The target is the chaperone DnaJ C-terminal domain-containing protein from Pentapetalae, possibly a single domain of it.

Target sequence: MPNENNFSVLMQVADDPVFVREGADVYVDANISFTQAILGGKVEVPTLSGKTQVNIPKGVQPGQLVVLRGKGLSKHGFLVDHGDQYVRFCINFPTAINERQHAILEEFAKEEINNQNDTSSEGNCFSSSMDRSDV

Starting minibinder: SNREKRFRFFYDNFKENVPFLKGVVEKKDELSKEEREKAKELARENINIAEIQIEKAKNDEKYKSFYLEFKEFLKIFKEFYKKLSQ

Co-folded model of the target and the binder:
């Protein structure tokens, strides 16, 4: 069964989110784990007025944007309007893992090889992870 | 620091919104009903955001100047809301 250390309970907003402005549009990064990127899920994302939940698409790529319409800065035109907020997914990988996590990842890696041998046209998202040398 | 960048972002945005809303309030009797409601919503929005940033800057000695500035902006936006509601 899955462990209870860090992954499942730390669906969190960054402590000090940085909003970057482009006109009336704003950009913010949302940190997600590599398992969230693969499996999908939900993440709390900061907005100018608070926070909101955003769906994480399964297999989301680093730097992929989600648009929150109307969540940007006000436009000072005839009718008060707003730009949009863009959320950029930043995928975080742990720098240290415990023995069980290591074993789970070794089993996952074995499945990647089997899939590669069985189906040639799928999944290119793990090619960069194959350059790890520690296992 | 990311904390300073966040406070600076909101400070700059409040500073832009004040003269815009001030001009709207000065001409409130010339606004349509729809325009007046949208101006009130913008004022309310700035009040809400300022309250969030005040709480984030509260009890943080390093950013006391932002705390004080945000409290001043809050007073200004509340006055705009009040005038637009009259």
């Amino acid at each position: 069964m899955p462990n209870e250390n860090n992954f499942s309970v730390l669906m969190q907003v960054a402590d000090d989110p940085v909003f970057v402005r482009e006109g009336a549009d704003v950009y913010v990064d949302a940190n997600i784990s590599f398992t969230q990127a693969i499996l999908g899920g939900k993440v709390e994302v900061p907005t100018l007025s608070g926070k909101t939940q955003v769906n994480i698409p399964k297999g989301v790529q680093p730097g992929q944007l989600v648009v929150l319409r109307g969540k940007g800065l006000s436009k000072h035109g005839f009718l008060v309007d707003h730009g949009d907020q863009y959320v950029r997914f930043c995928i975080n990988f742990p720098t240290a893992i415990n023995e069980r996590q290591h074993a789970i990842l070794e089993e996952f890696a074995k499945e990647e090889i089997n899939n590669q041998n069985d189906t040639s046209s799928e999944g290119n998202c793990f090619s960069s992870s194959m350059d790890r040398s520690d296992v | 620091s990311n904390r300073e960048k966040r406070f600076r972002f909101f400070y700059d945005n409040f500073k832009e919104n004040v003269p815009f809303l001030k001009g709207v309030v000065e001409k409130k009797d010339e606004l349509s009903k729809e325009e007046r409601e949208k101006a009130k919503e913008l004022a309310r929005e700035n009040i809400n955001i300022a309250e969030i940033q005040i709480e984030k800057a509260k009890n943080d000695e390093k950013y006391k100047s932002f705390y004080l500035e945000f409290k001043e902006f809050l007073k200004i936006f509340k006055e705009f809301y009040k005038k637009l509601s009259q």

All structures and binding outcomes here are computed predictions, not measurements.

## Variant 1

How is binding affected by R6M?

Result: Positively, by prediction. Arg6, in the binder's first helix, forms a salt bridge with target Asp16. Met6 gives up that bridge but still lies against Asp16 and also reaches target Pro17, whose nonpolar ring plausibly suits methionine. This variant becomes the incumbent, the best design so far.

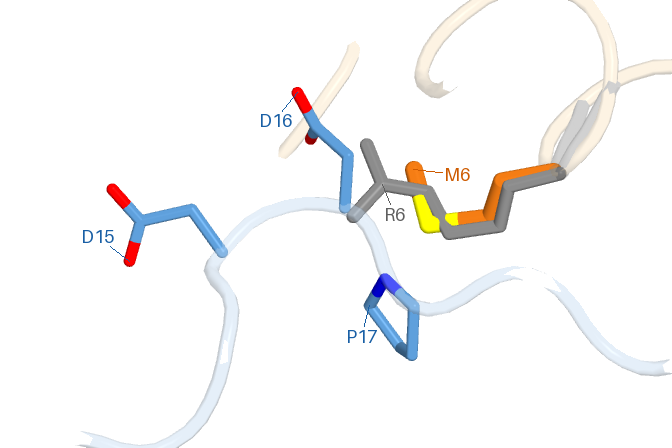
R6M near target Asp15, Asp16 and Pro17, with the old side chain gray, the new one orange and target residues blue. Here and below, any dashes link polar atoms that lie close in one sampled model; some don't hold up in repeat predictions, and the text doesn't count them.

## Variant 2

Is F9V+A39L likely to gain or lose affinity?

Result: Likely to lose a great deal, and no reliable complex emerges. Binder Phe9 nestles among target Phe19, Val26, Leu48 and Leu73, while Ala39, in the second helix, only grazes target Val80. Valine is probably too small for that hydrophobic patch, though A39L may contribute.

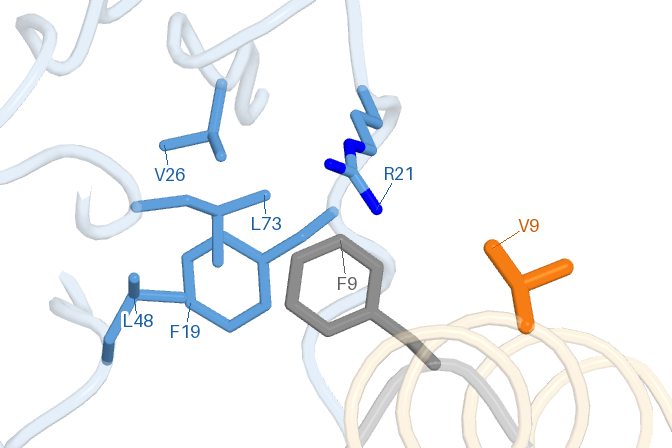
F9V, overlaid on the earlier pose, with target Phe19, Arg21, Val26, Leu48 and Leu73.

## Variant 3

Would R3F+F10Y tighten or loosen the grip on the target?

Result: Loosen it greatly, the prediction suggests, leaving no trustworthy pose. Phenylalanine cannot reproduce binder Arg3's salt bridge to target Asp16. Tyrosine adds a polar hydroxyl where binder Phe10 meets the nonpolar target residues Phe19 and Leu48. Either substitution could be responsible.

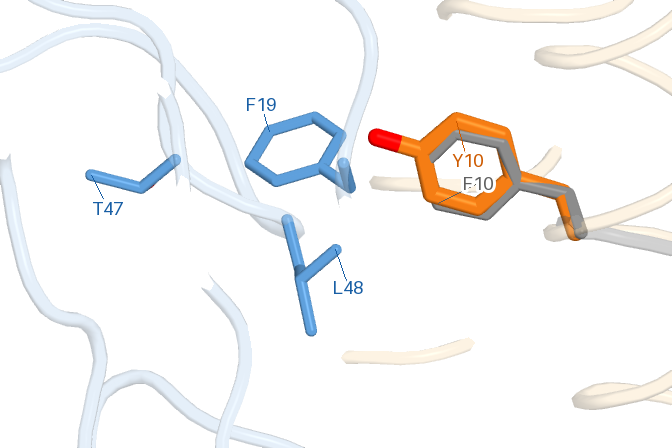
F10Y with target Phe19, Thr47 and Leu48.

## Variant 4

Is N13Q a stronger binder?

Result: No, it is predicted to bind about as well. Like Asn13, Gln13 rests on target Leu73, and its longer side chain adds a hydrogen bond to target Arg21. However, binder Phe9 loses contact with target Val26 and Leu73, so gains and losses may cancel. The incumbent stays.

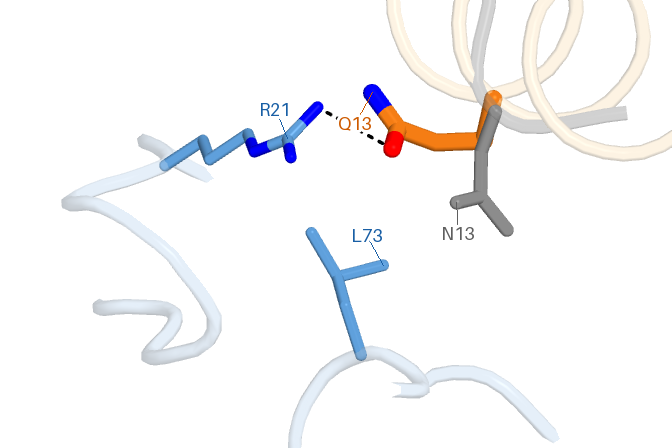
N13Q with target Arg21 and Leu73.

## Variant 5

What happens to binding with N17E+N46L?

Result: It likely goes up. Binder Glu17 keeps asparagine's hydrogen bonds to target Ser74 and His76 and now also presses against His76, while binder Phe9 picks up target Arg21. Position 46, in the second helix, has no lasting target contact before or after. The contacts point toward Glu17, but neither substitution is tested alone. Both carry forward.

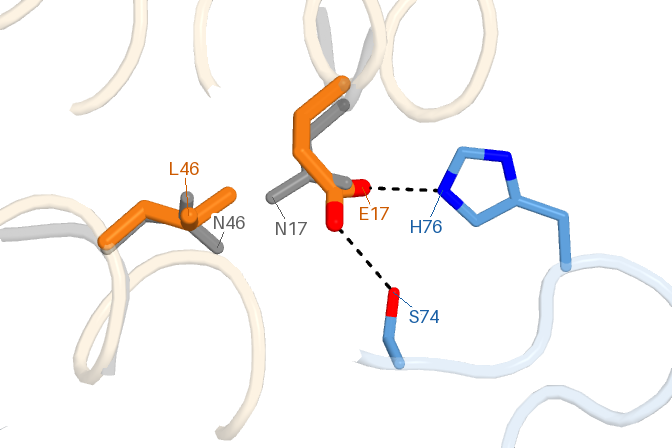
N17E+N46L with target Ser74 and His76.

## Variant 6

Which binds more strongly, N13Y+K62E or the incumbent?

Result: The variant appears stronger in the prediction. Binder Tyr13 still leans on target Leu73 and adds a hydrogen bond to the backbone of target Ser74. A ring with a polar tip seems suited to both jobs. Loop position 62 makes no stable target contact either way, though an indirect effect remains possible. This becomes the incumbent.

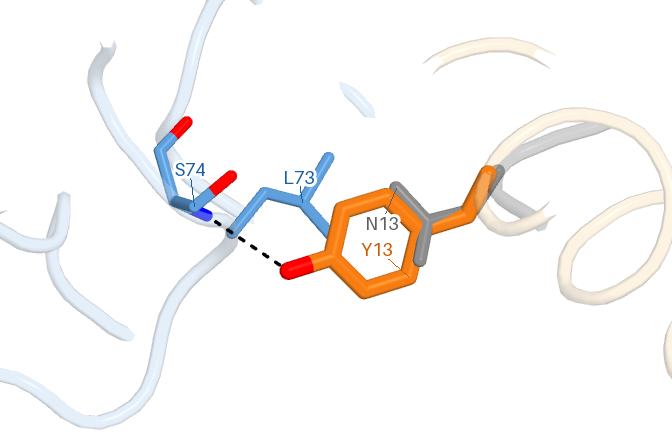
N13Y with target Leu73 and Ser74.

## Variant 7

How does Y13K+E16D affect binding?

Result: Negatively, in the model. Binder Lys13 keeps the contact with target Leu73 but loses the backbone bond to Ser74. At binder position 16, aspartate preserves glutamate's salt bridge to target Arg21. Losing the tyrosine is therefore the likelier cause, although the shorter acid may matter too.

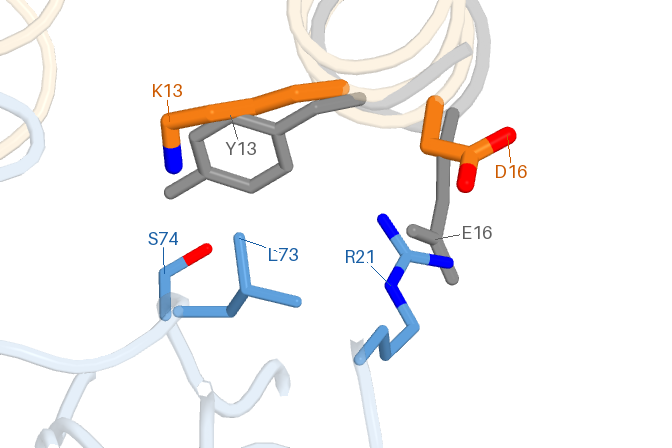
Y13K+E16D with target Arg21, Leu73 and Ser74.

## Variant 8

Should F9H+Y13G gain or lose affinity?

Result: It is expected to lose heavily, with no dependable binding pose. Histidine puts a smaller, polar ring where binder Phe9 meets the target's hydrophobic patch. Glycine removes binder Tyr13's hold on target Leu73 and Ser74 and may weaken the helix. Their separate effects are unknown.

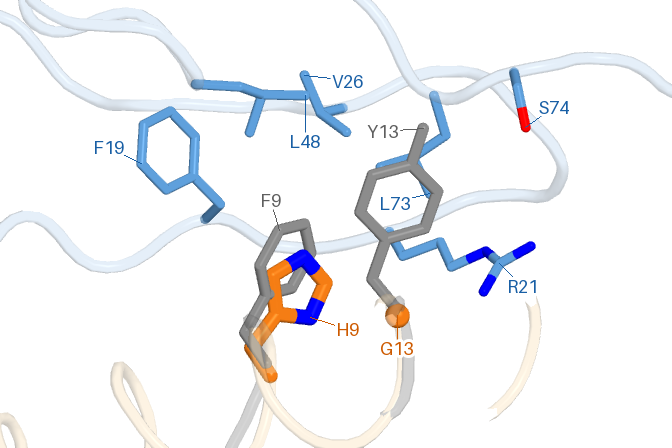
F9H+Y13G, overlaid on the earlier pose, with target Phe19, Arg21, Val26, Leu48, Leu73 and Ser74.

## Variant 9

Does F20I tighten or loosen the grip?

Result: It is predicted to loosen it. Binder Phe20, in the first helix, lies against target His76 and Val80, whereas Ile20 only brushes His76. Binder Glu17 also loses its hydrogen bonds to target Ser74 and His76. The broad ring may help hold this stretch of the target in position.

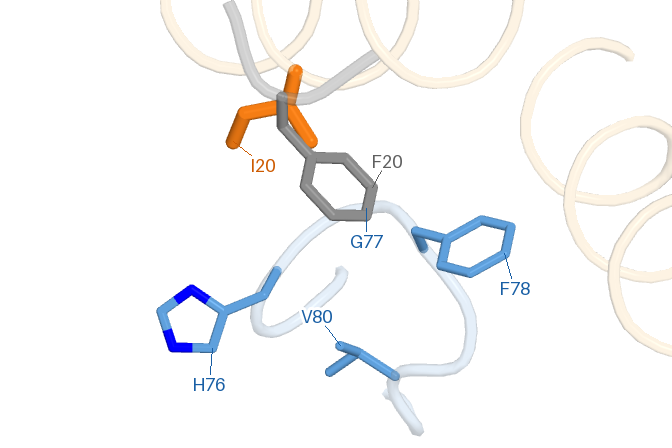
F20I with target His76, Gly77, Phe78 and Val80.

## Variant 10

Is the K56D variant a stronger binder?

Result: No, its modelled binding is about the same. Lys56, in the binder's second helix, hydrogen-bonds to the backbone of target Asp15, while Asp56 has no persistent contact. Nearby, binder Arg3 loses its salt bridge to target Asp16, and binder Asn2 gains a bond to that residue's backbone. This edge seems able to rearrange cheaply. The incumbent stays.

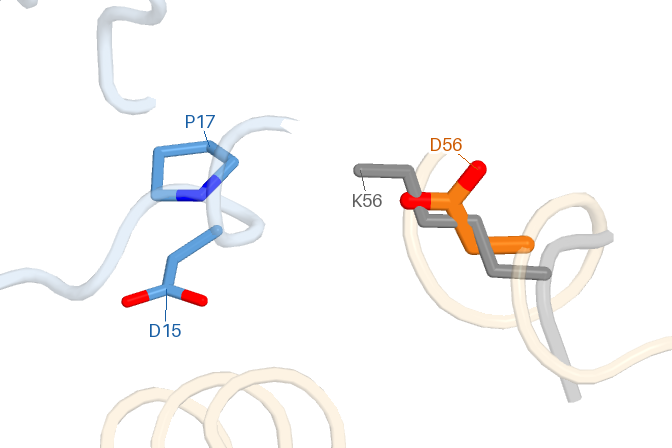
K56D with target Asp15 and Pro17.

## Variant 11

What happens to binding with E16Q+K56Y?

Result: It likely stays put. Binder Gln16 replaces the salt bridge to target Arg21 with a hydrogen bond, suggesting that a neutral polar partner suffices. Binder Tyr56 loses lysine's backbone bond and only skims target Asp15, Asp16 and Pro17. Neither substitution is kept.

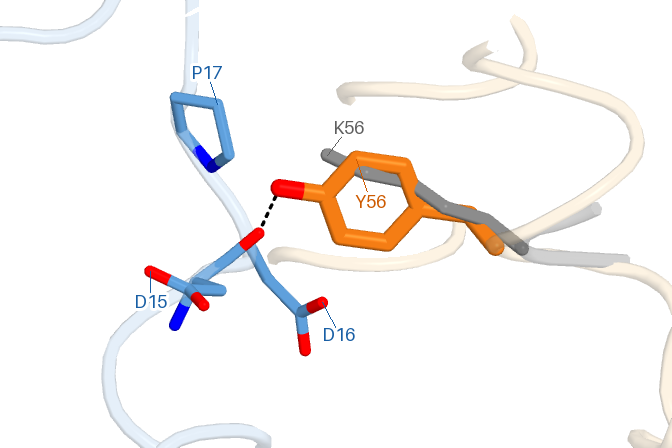
K56Y with target Asp15, Asp16 and Pro17.

## Variant 12

How does F20L+E35L rank against the incumbent?

Result: The incumbent is predicted to bind more strongly. Binder Leu20 keeps target His76 but no longer reaches Val80. In the second helix, Leu35 contacts target Leu79 just as Glu35 does. The missing ring is the more plausible cause, in line with F20I.

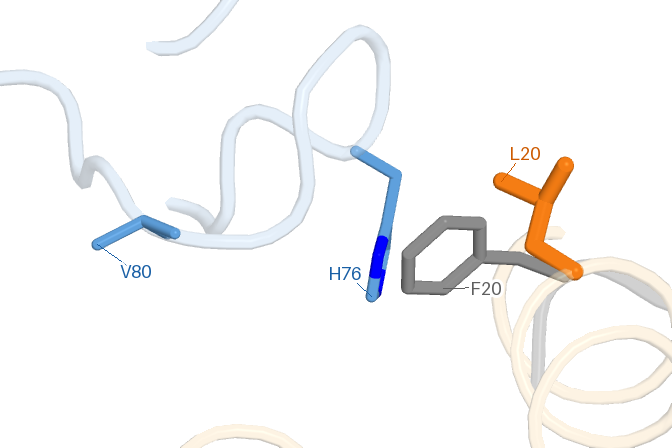
F20L with target His76 and Val80.

## Variant 13

How is binding affected by E45G?

Result: Negatively, by prediction. Glu45, in the binder's second helix, both hydrogen-bonds to target His82 and rests against it. Glycine has no side chain to do either, and its flexibility may also destabilize the helix.

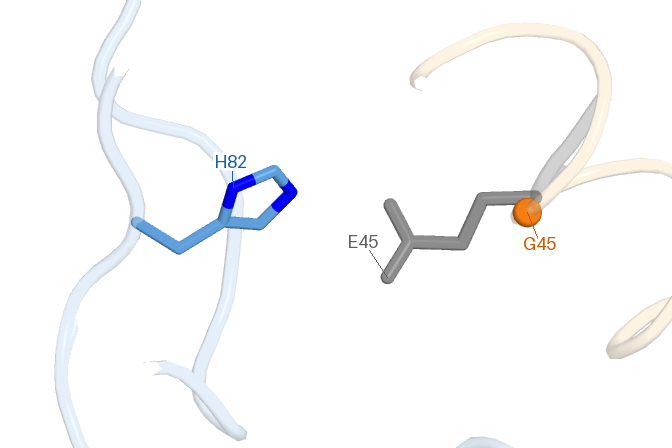
E45G with target His82.

## Variant 14

Is E16Q+F20L likely to gain or lose affinity?

Result: Likely to lose it. Binder Gln16 again hydrogen-bonds to target Arg21, but Leu20 leaves target His76 and Val80 and only grazes Gly77. A new bond from binder Asn48 to the target's Ser49 backbone evidently does not compensate. Since E16Q appears tolerated alongside K56Y, F20L is the main suspect.

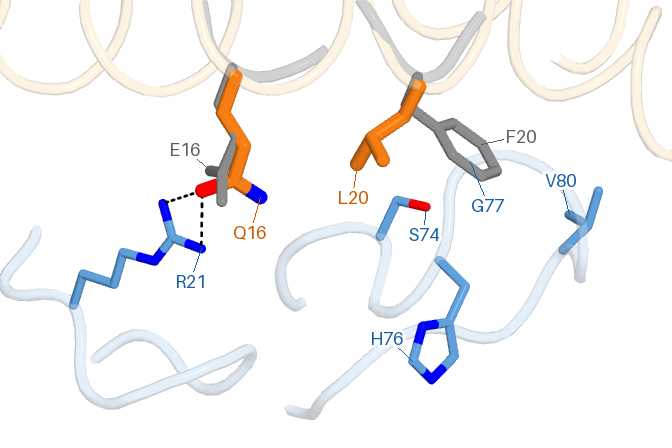
E16Q+F20L with target Arg21, Ser74, His76, Gly77 and Val80.

## Variant 15

Would F20R+E45L tighten or loosen the grip?

Result: Loosen it sharply, according to the model. Binder Arg20 trades phenylalanine's packing for glancing contacts with target Ser74, Lys75, Phe78 and Leu79. Binder Leu45 cannot hydrogen-bond to target His82 and scarcely reaches it. The bonds from binder Tyr13 to target Ser74 and binder Glu17 to target His76 also vanish. Disturbing both helices' contacts probably compounds the loss.

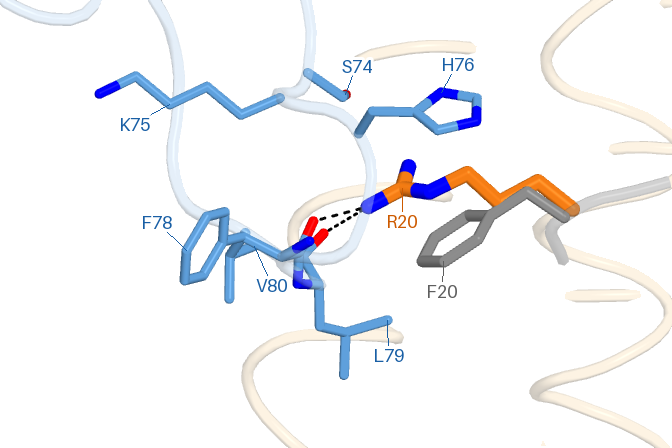
F20R with target Ser74, Lys75, His76, Phe78, Leu79 and Val80.

## Variant 16

Is E45A+K56T a stronger binder?

Result: No, it is predicted to be weaker. Binder Ala45 loses target His82, and Thr56 drops the backbone bond to target Asp15, merely brushing Asp16. Other replacements at position 56 seem tolerated, and alanine favors helices, so the lost His82 contact is the likeliest explanation.

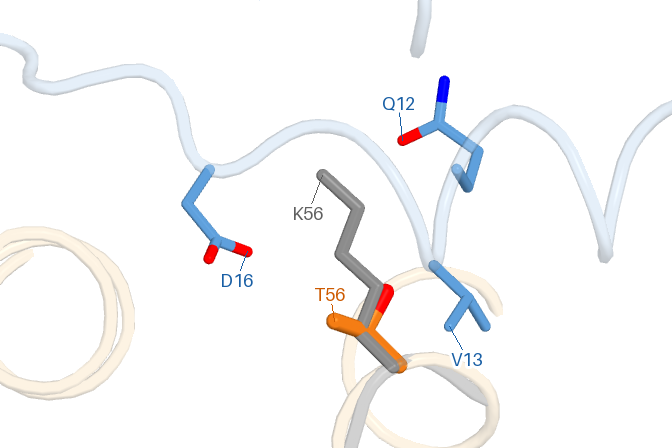
K56T, with the old binder overlaid on the new pose, near target Gln12, Val13 and Asp16.

## What the target wants

The best design is variant 6, carrying R6M+N13Y+N17E+N46L+K62E. It is predicted to bind far better than the starting design, with a confidently modelled interface.

Final sequence: SNREKMFRFFYDYFKEEVPFLKGVVEKKDELSKEEREKAKELARELINIAEIQIEKAKNDEEYKSFYLEFKEFLKIFKEFYKKLSQ

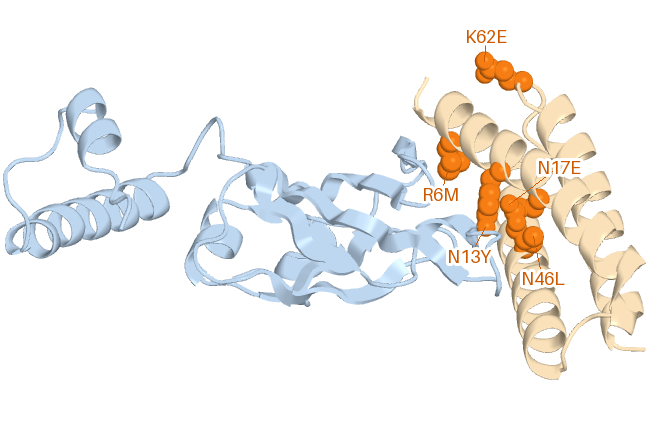
The final complex, with the target pale blue, the binder pale orange and side chains that differ from the start as orange spheres.

The predictions favor a first helix that presents Phe9 and Phe10 to the target's hydrophobic surface around Phe19 and Leu48, with Met6 against target Pro17. Further along, they favor Tyr13, Glu17 and Phe20, which combine packing and hydrogen bonds across target Leu73, Ser74, His76 and Val80. On the second helix, they favor Glu45 as a hydrogen-bonding partner for target His82. Binder Ile49 and Ile52 rest on target Ser49 but remain untested.

Binder position 16 appears to accept either an acid or an amide facing target Arg21, and position 56 seems permissive. The predictions argue against smaller or more polar residues at 9 and, tentatively, a hydroxyl at 10, although these changes appear only in pairs. They also disfavor giving up the aromatic ring at 13 or 20, or placing a side chain at 45 that cannot hydrogen-bond to target His82.